The target is an acyl carrier protein from an unclassified Streptomyces, or possibly one domain of it, and the binder is a nanobody.

Target sequence: MDPIFSTVVTCLHKVLAREVPIEPETSIISDLGLDSLQMIELLLTVEDALQVELDFENMDMDCLESVDAFCRFVSTKG

Starting nanobody, numbered sequentially rather than by an antibody scheme: QVQLVESGGGLVQAGGSLRLSCAASGSILRILTEGWYRQAPGKERELVAAILDTGRIYYADSVKGRFTISRDNAKNTVYLQMNSLKPEDTAVYYCNFFVIVLGGGKDYFGLYWGKGTPVTVSS

Computed backbone of the complex, before any changes:
């Protein structure tokens, strides 16, 4: 399992406060239903867990279409 | 780009009140969340209050009933009314905007923070 994917799943579970099944194709918005405050929490939690500074001003709308897309954003920007 | 300007902090006696303001300017397509965080010395930044684009409002348990968040979307401004202040409310307060920014090609998410406004509550 990709270390970034594993970390993002852990962060998502923390933000959701439950351990739901998450796959690479899972949509963060549609399938997991994060609201905008939970999206902030996810971003901040991922930065802390990976010890990186994400470039939010270059996080386009596609980055949240799937967990896989988000992981790619995290790995190429962080 | 988006710029945030905070105001309204300062020194106040316990039991007193302060009103914080934060105005956002720039190429904002849509505001998703407006909020206030605070950080006391030696502590992690904590979420104090937020308004989501759905209209839902969040308050930290420690401020419920004492603090009120409000907004003026015509001015892209968020406010925090802080009543019945306690010494433990002493912190630097940061406004925060989570937005969609107009891009040249694709629109982008943006997460912006104010510089912080110090609030000191003396006993």
């Amino acid at each position: 399992m990709d270390p970034i994917f594993s970390t993002v799943v852990t962060c998502l579970h923390k933000v959701l406060a439950r351990e739901v099944p998450i796959e690479p194709e899972t949509s963060i918005i549609s399938d997991l239903g994060l609201d905008s405050l939970q999206m902030i929490e996810l971003l901040l939690t991922v930065e802390d867990a990976l010890q990186v500074e994400l470039d939010f001003e270059n996080m386009d709308m596609d980055c949240l279409e799937s967990v896989d897309a988000f992981c790619r954003f995290v790995s190429t920007k962080g | 780009q988006v710029q945030l300007v905070e105001s309204g902090g300062g020194l106040v006696q316990a039991g007193g009140s302060l009103r914080l303001s934060c105005a956002a300017s720039g190429s904002i397509l849509r505001i998703l969340t407006e909020g206030w965080y605070r950080q006391a010395p030696g502590k992690e930044r904590e979420l104090v209050a937020a308004i989501l684009d759905t209209g839902r409002i969040y308050y930290a348990d420690s401020v419920k009933g004492r603090f009120t968040i409000s907004r003026d979307n015509a001015k892209n401004t968020v406010y925090l009314q802080m009543n019945s202040l306690k010494p433990e409310d002493t912190a630097v307060y940061y406004c925060n905007f989570f937005v969609i920014v107009l891009g040249g090609g694709k629109d982008y998410f943006g997460l912006y923070w104010g510089k912080g406004t110090p609030v000191t509550v003396s006993s």

The site on the target includes a helical face bearing Ser36, Leu37, Met39, Ile40 and Leu44, a loop from Phe56 to Asp60, and nearby Met61 and Leu64. Every structure and binding outcome here is a computed prediction, with no experiment behind it. Each variant is made from the best design so far and compared with it.

Would you keep the F98V variant or drop it? Drop it; predicted binding suffers badly. The binder's Phe98, in CDR3, lies against the target's Ser36, Met39 and Ile40, while valine reaches only Ile40. The binder's Phe109 picks up target Met39 and Leu43 but leaves Leu64. Valine seems too small to replace the ring.

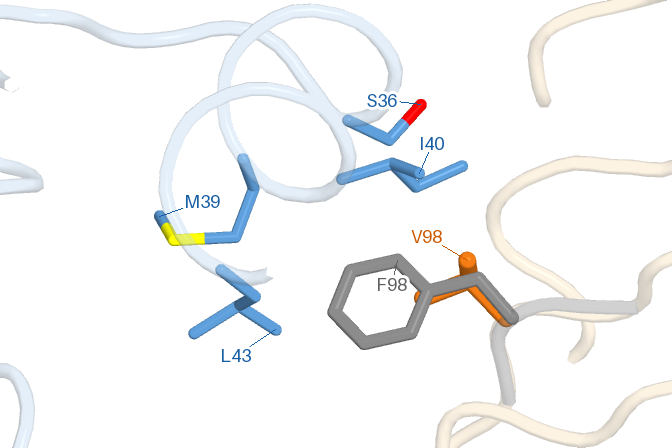
F98V beside target Ser36, Met39, Ile40 and Leu43, with the old side chain gray, the new one orange and the target's residues blue. Each close-up shows one of several predicted models, with close polar atoms joined by dashes; the text counts only contacts that most of the models share.

Should we expect Y112S to boost binding? No, expect about the same. The binder's Tyr112, in CDR3, rests against target Glu57, and serine hydrogen-bonds to that residue instead. The binder's Asp107 also gains a backbone hydrogen bond with target Met61. The new bonds may offset the lost packing, and tyrosine stays.

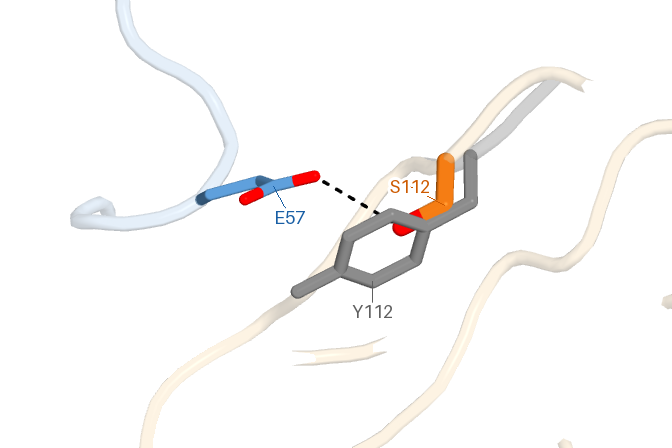
Y112S beside target Glu57.

Does R56P make the nanobody a weaker binder in the model? No, a stronger one, and it becomes the best design so far. Proline gives up the salt bridge from the binder's CDR2 Arg56 to target Asp35 and makes no lasting contact itself. In CDR3, Phe109 loses its packing against target Met59, but Leu111 and Tyr112 gain hydrogen bonds to the backbone of target Phe56 and Glu57, respectively. Those bonds may explain the gain, though how proline brings them about is unclear.

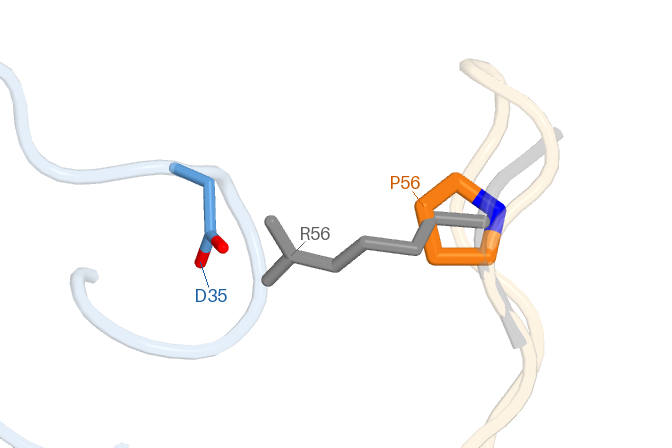
R56P beside target Asp35.

Is L32I an upgrade? No, a predicted downgrade. The binder's Leu32, in CDR1, hydrogen-bonds through its backbone to target Ser36, which isoleucine only grazes. The binder's Phe98 also loses Ser36, and its Tyr108 loses target Met59 and Asp60. Isoleucine branches close to the backbone, which may unsettle the fit more widely.

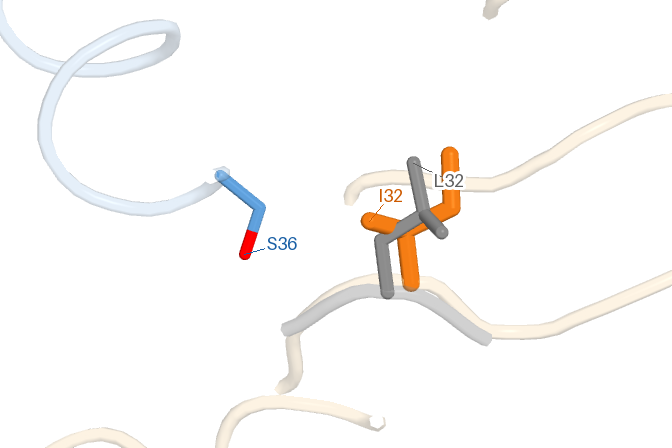
L32I beside target Ser36.

If the best design so far acquires F98Q and G110K, which way would binding move? Sharply downward, most likely. In CDR3, Gln98 hydrogen-bonds to the backbone of target Ser36 but loses Met39. Lys110 packs against target Glu57 and bonds to its backbone, where glycine only brushed the loop. The hydrogen bonds from the binder's Leu111 and Tyr112 to that loop disappear, and its Glu44 nears the similarly charged target Asp48. Either substitution could be responsible.

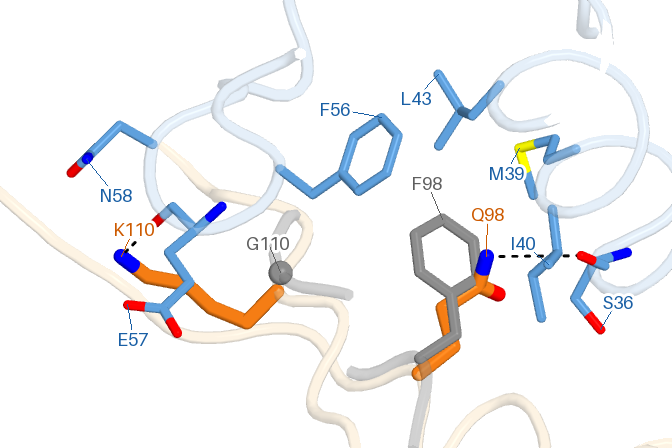
F98Q and G110K with target Ser36, Met39, Ile40, Phe56 and Glu57.

Would you keep a variant with G103N and F109Y, or drop it? Keep it; predicted binding improves, and both join R56P in the best design so far. In CDR3, Asn103 just brushes target Asn58, where glycine had no steady partner. Tyr109 retains phenylalanine's backbone hydrogen bond with target Met59 and its packing against Met61 and Leu64, and adds packing against Met59. An aromatic ring suits these flexible, nonpolar side chains, but the pair shares the credit.

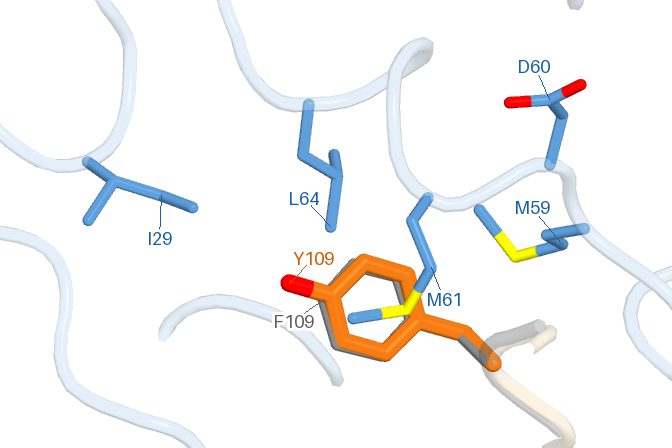
F109Y with target Ile29, Met59, Asp60, Met61 and Leu64.

Should we expect Y108M with Y109G to boost binding? No, expect a decline. The binder's Met108 still meets target Met59 and Asp60 but loses Asn58. Gly109 keeps the backbone bond to target Met59, yet has no side chain to cover Met59, Met61 and Leu64, and the binder's Phe98 trades target Ser36 for Met61. Lost nonpolar packing is a plausible cause, though the substitutions are not separated.

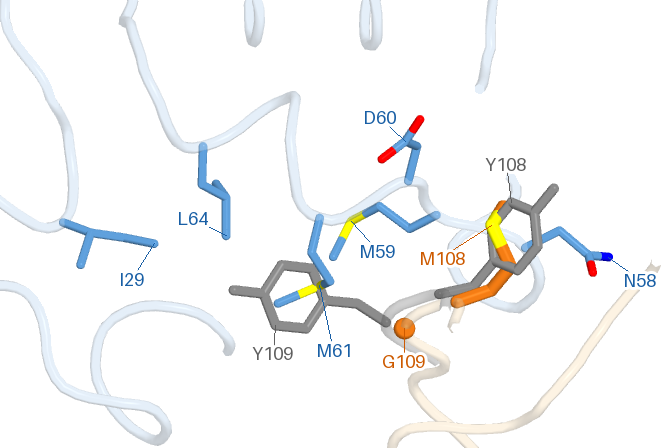
Y108M and Y109G with target Asn58, Met59, Asp60, Met61 and Leu64.

Does D107P weaken binding in the model? No, it is essentially unchanged. The binder's Asp107, in CDR3, hardly reaches target Met61, while proline packs against it. A nonpolar ring suits methionine, but the added contact brings no clear benefit, so aspartate remains.

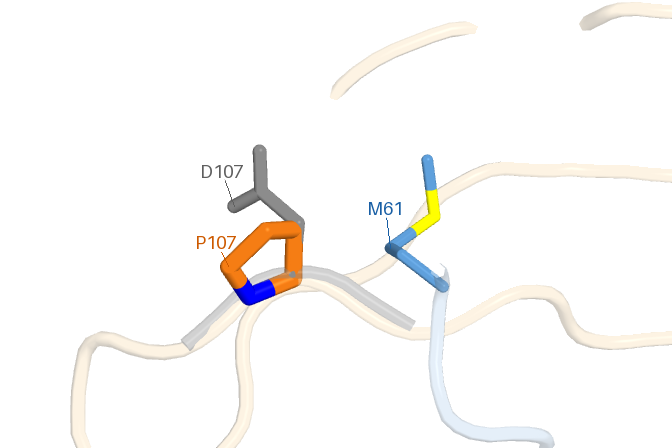
D107P beside target Met61.

Is N103L an upgrade? No, the prediction is more of a sidegrade, and asparagine stays. At binder position 103, leucine skims target Asn58 just as asparagine does. Since polar and nonpolar side chains fare alike, asparagine's amide is probably not essential.

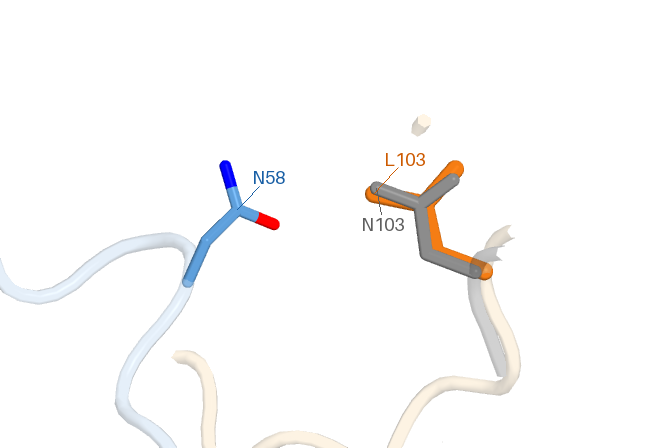
N103L beside target Asn58.

Suppose the best design so far acquires F98I: where would binding go? Far downward, most likely. Isoleucine keeps target Ser36 and Ile40 but misses Met39. The binder's Leu32 loses its bond to target Ser36 and its Thr33 leaves Ile40, although its Lys106 gains a salt bridge to target Asp62. As with valine, being nonpolar seems insufficient without phenylalanine's reach and flat shape.

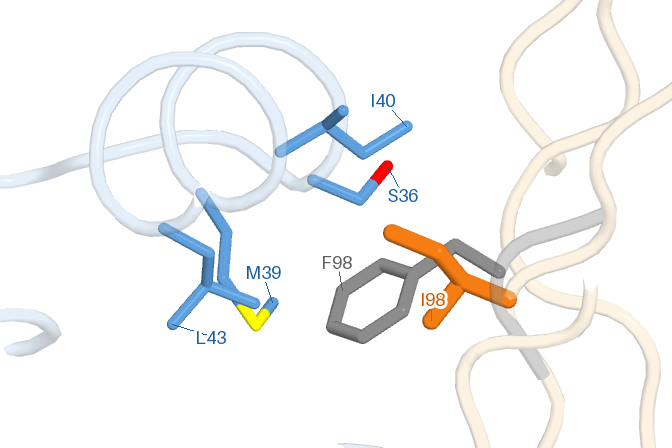
F98I with target Ser36, Met39, Ile40 and Leu43.

Would you keep L111Q or drop it? Drop it; predicted binding falls steeply. The binder's Leu111, in CDR3, nestles against target Ile40 and Phe56. Glutamine preserves the backbone hydrogen bond with Phe56 but loses the packing against both. A polar amide is a poor partner for this oily patch, and the backbone bond apparently cannot compensate.

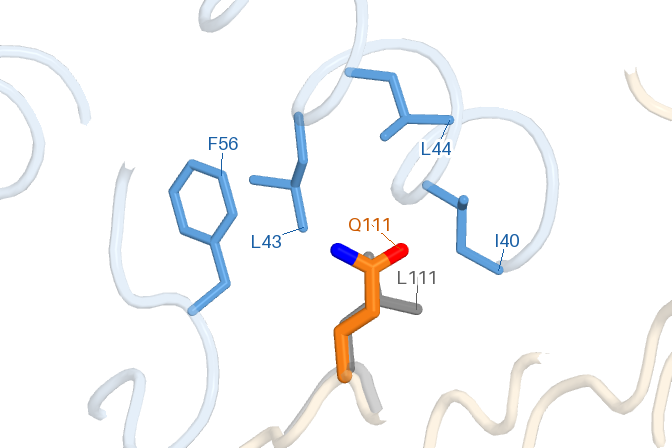
L111Q with target Ile40, Leu43, Leu44 and Phe56.

Should we expect a boost from N103G with Y112A? No, expect weaker binding. The binder's Gly103 loses a faint touch on target Asn58, and Ala112 loses both tyrosine's packing and its hydrogen bond at target Glu57. The binder's Leu111 also loses its bond to target Phe56, while Lys106 and Asp107 gain bonds to target Asp62 and Met61. Unlike the serine tried earlier, alanine leaves Glu57 unengaged, which may matter, though the glycine could contribute too.

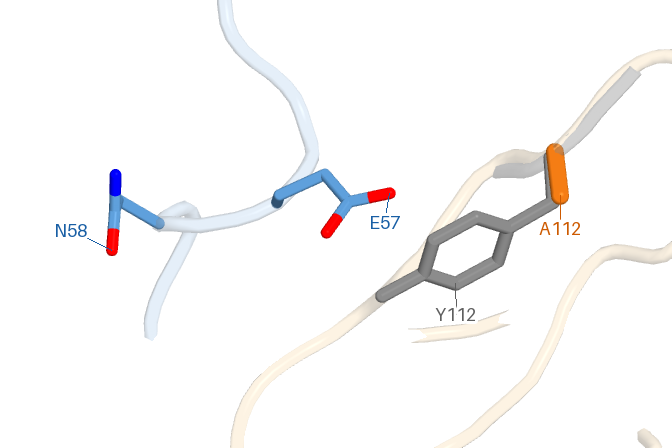
Y112A with target Glu57 and Asn58.

Do I100F and G110Y together make a weaker predicted binder? Yes, much weaker. In CDR3, Phe100 meets target Met61 as isoleucine did, and Tyr110 packs against target Glu57. However, the binder's Tyr112 loses its hold on Glu57, and its Leu111 loses the bond to target Phe56. G110K accompanied the loss of the same hydrogen bonds, so a side chain at 110 may crowd the loop, but neither variant isolates that effect.

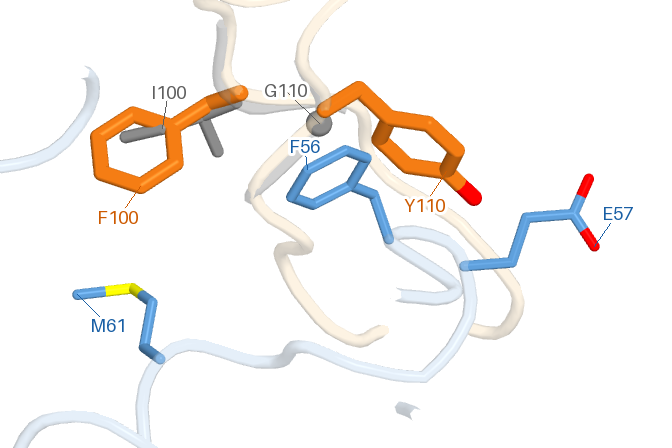
I100F and G110Y with target Phe56, Glu57 and Met61.

Is T33E an upgrade? No, it is predicted to be about even, and threonine is retained. The binder's Thr33, in CDR1, hydrogen-bonds to target Ser36 and lies against Ile40. Glutamate keeps only the packing, and the bond from the binder's Leu32 to Ser36 goes too. These bonds seem dispensable here, which suggests that the decline with L32I involves more than a lost hydrogen bond.

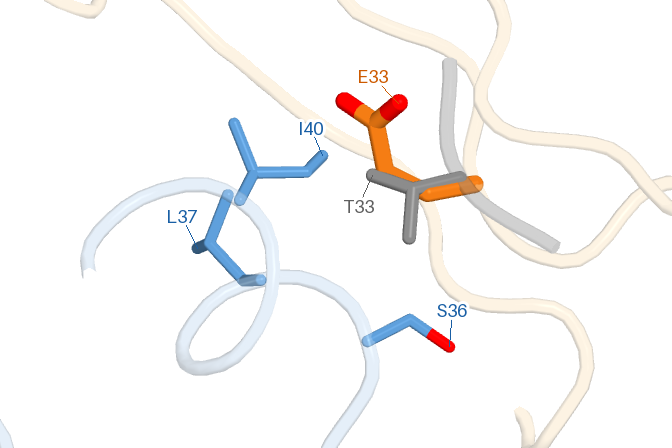
T33E with target Ser36, Leu37 and Ile40.

If the best design so far takes on E34M and D107P, which way would binding move? Probably nowhere, and neither is carried forward. Binder position 34, in CDR1, makes no lasting target contact as glutamate or methionine. Pro107 again settles against target Met61, matching its neutral showing alone.

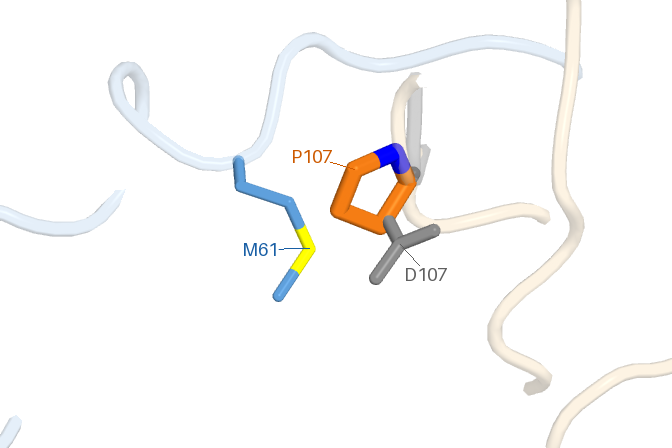
D107P next to target Met61.

Would you keep the variant with L32V and L111W? Drop it; predicted binding suffers greatly. The binder's Val32, like isoleucine before it, loses the bond to target Ser36. Trp111 spreads beyond target Ile40 and Phe56 to Leu43, Leu44 and Glu47, but gives up the backbone bond with Phe56, and the binder's Leu52 leaves target Asp35. Tryptophan may be too bulky despite its wider reach, although valine could share the blame.

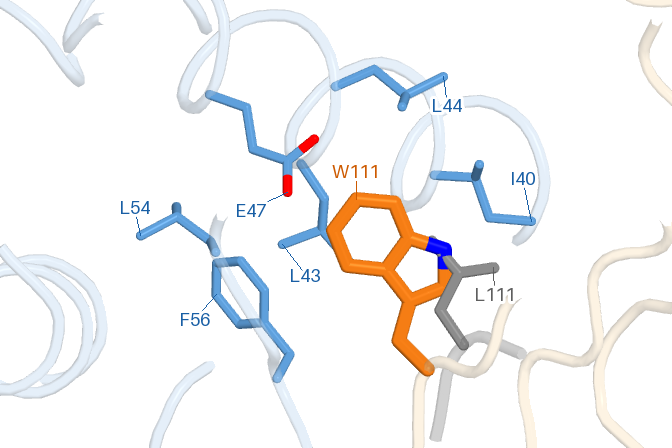
L111W with target Ile40, Leu43, Leu44, Glu47, Leu54 and Phe56.

Should we expect I100G with N103S to boost binding? No, a decline is likely. The binder's Ile100 packs against target Met61, which glycine scarcely reaches, and Ser103 loses the light touch on target Asn58. The binder's Asp107 now meets Met61, perhaps a poor substitute for a nonpolar partner. Losing isoleucine is the likelier cause, but this remains an inference.

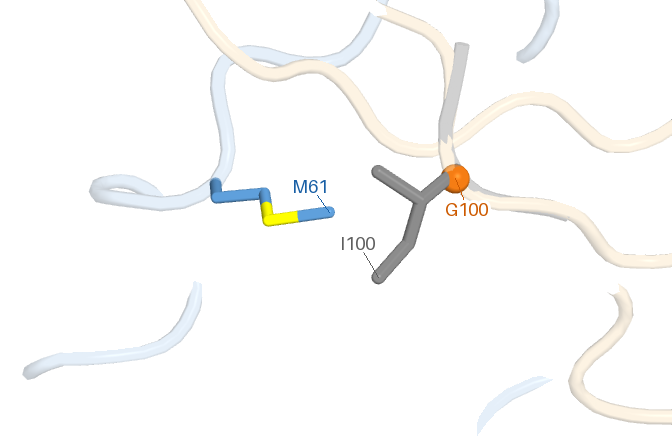
I100G beside target Met61.

Do F98K and G110D make the nanobody a weaker binder in the model? Yes, far weaker, and the variant cannot be placed reliably on the target, so its contacts are unknown. Lys98 replaces the ring that meets target Ser36, Met39 and Ile40, while Asp110 replaces a glycine beside target Phe56 and Glu57. A charge against nonpolar residues, or an acid beside an acid, could each be costly.

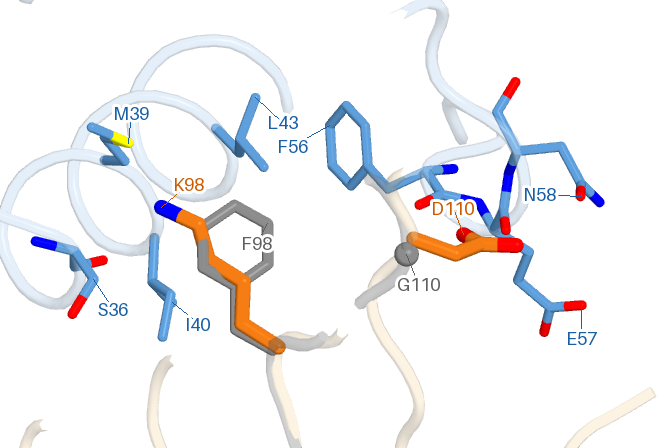
F98K and G110D, laid onto the earlier design's pose, with target Ser36, Met39, Ile40, Phe56 and Glu57.

The best design overall carries R56P, G103N and F109Y. It is predicted to bind far better than the starting nanobody, and its interface is modelled with confidence.

Final sequence: QVQLVESGGGLVQAGGSLRLSCAASGSILRILTEGWYRQAPGKERELVAAILDTGPIYYADSVKGRFTISRDNAKNTVYLQMNSLKPEDTAVYYCNFFVIVLNGGKDYYGLYWGKGTPVTVSS

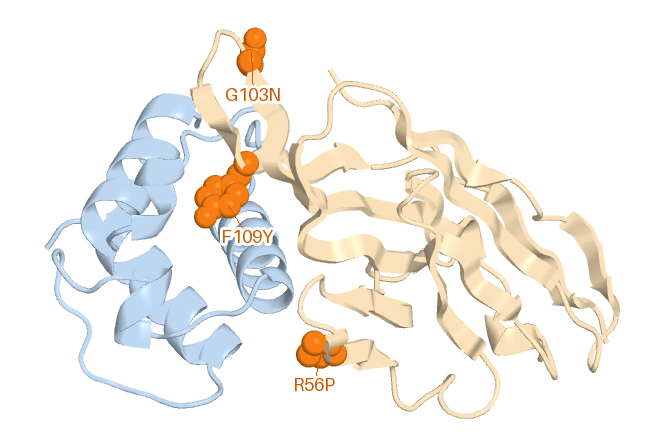
The whole final complex, with the target pale blue, the binder pale orange and the side chains that differ from the start as orange spheres.

For this target, the predictions favor well-fitted nonpolar side chains in CDR3. The clearest preferences are for the binder's phenylalanine at 98, against target Met39 and Ile40, and leucine at 111, against Ile40 and Phe56. With less certainty, they favor an aromatic ring at binder position 109 over target Met59, Met61 and Leu64, tyrosine at 108 along the target's loop, and isoleucine at 100 against Met61. They also favor backbone hydrogen bonds from binder residues 109 and 111 to that loop, and a residue at 112 that can engage target Glu57.

Outside CDR3, the predictions favor the binder's Leu32, and Pro56 over a salt bridge to target Asp35. The binder's Leu47, Ala50, Leu52 and Tyr58 surround target Leu37, and its Tyr37 and Trp113 meet target Leu44, though none of these is varied. Binder positions 33, 34, 103 and 107 appear tolerant of some change. The predictions argue against smaller or polar replacements at 98, a polar side chain at 111, branching near the backbone at 32 and, more tentatively, extra bulk at 111 or replacing the glycine at 110.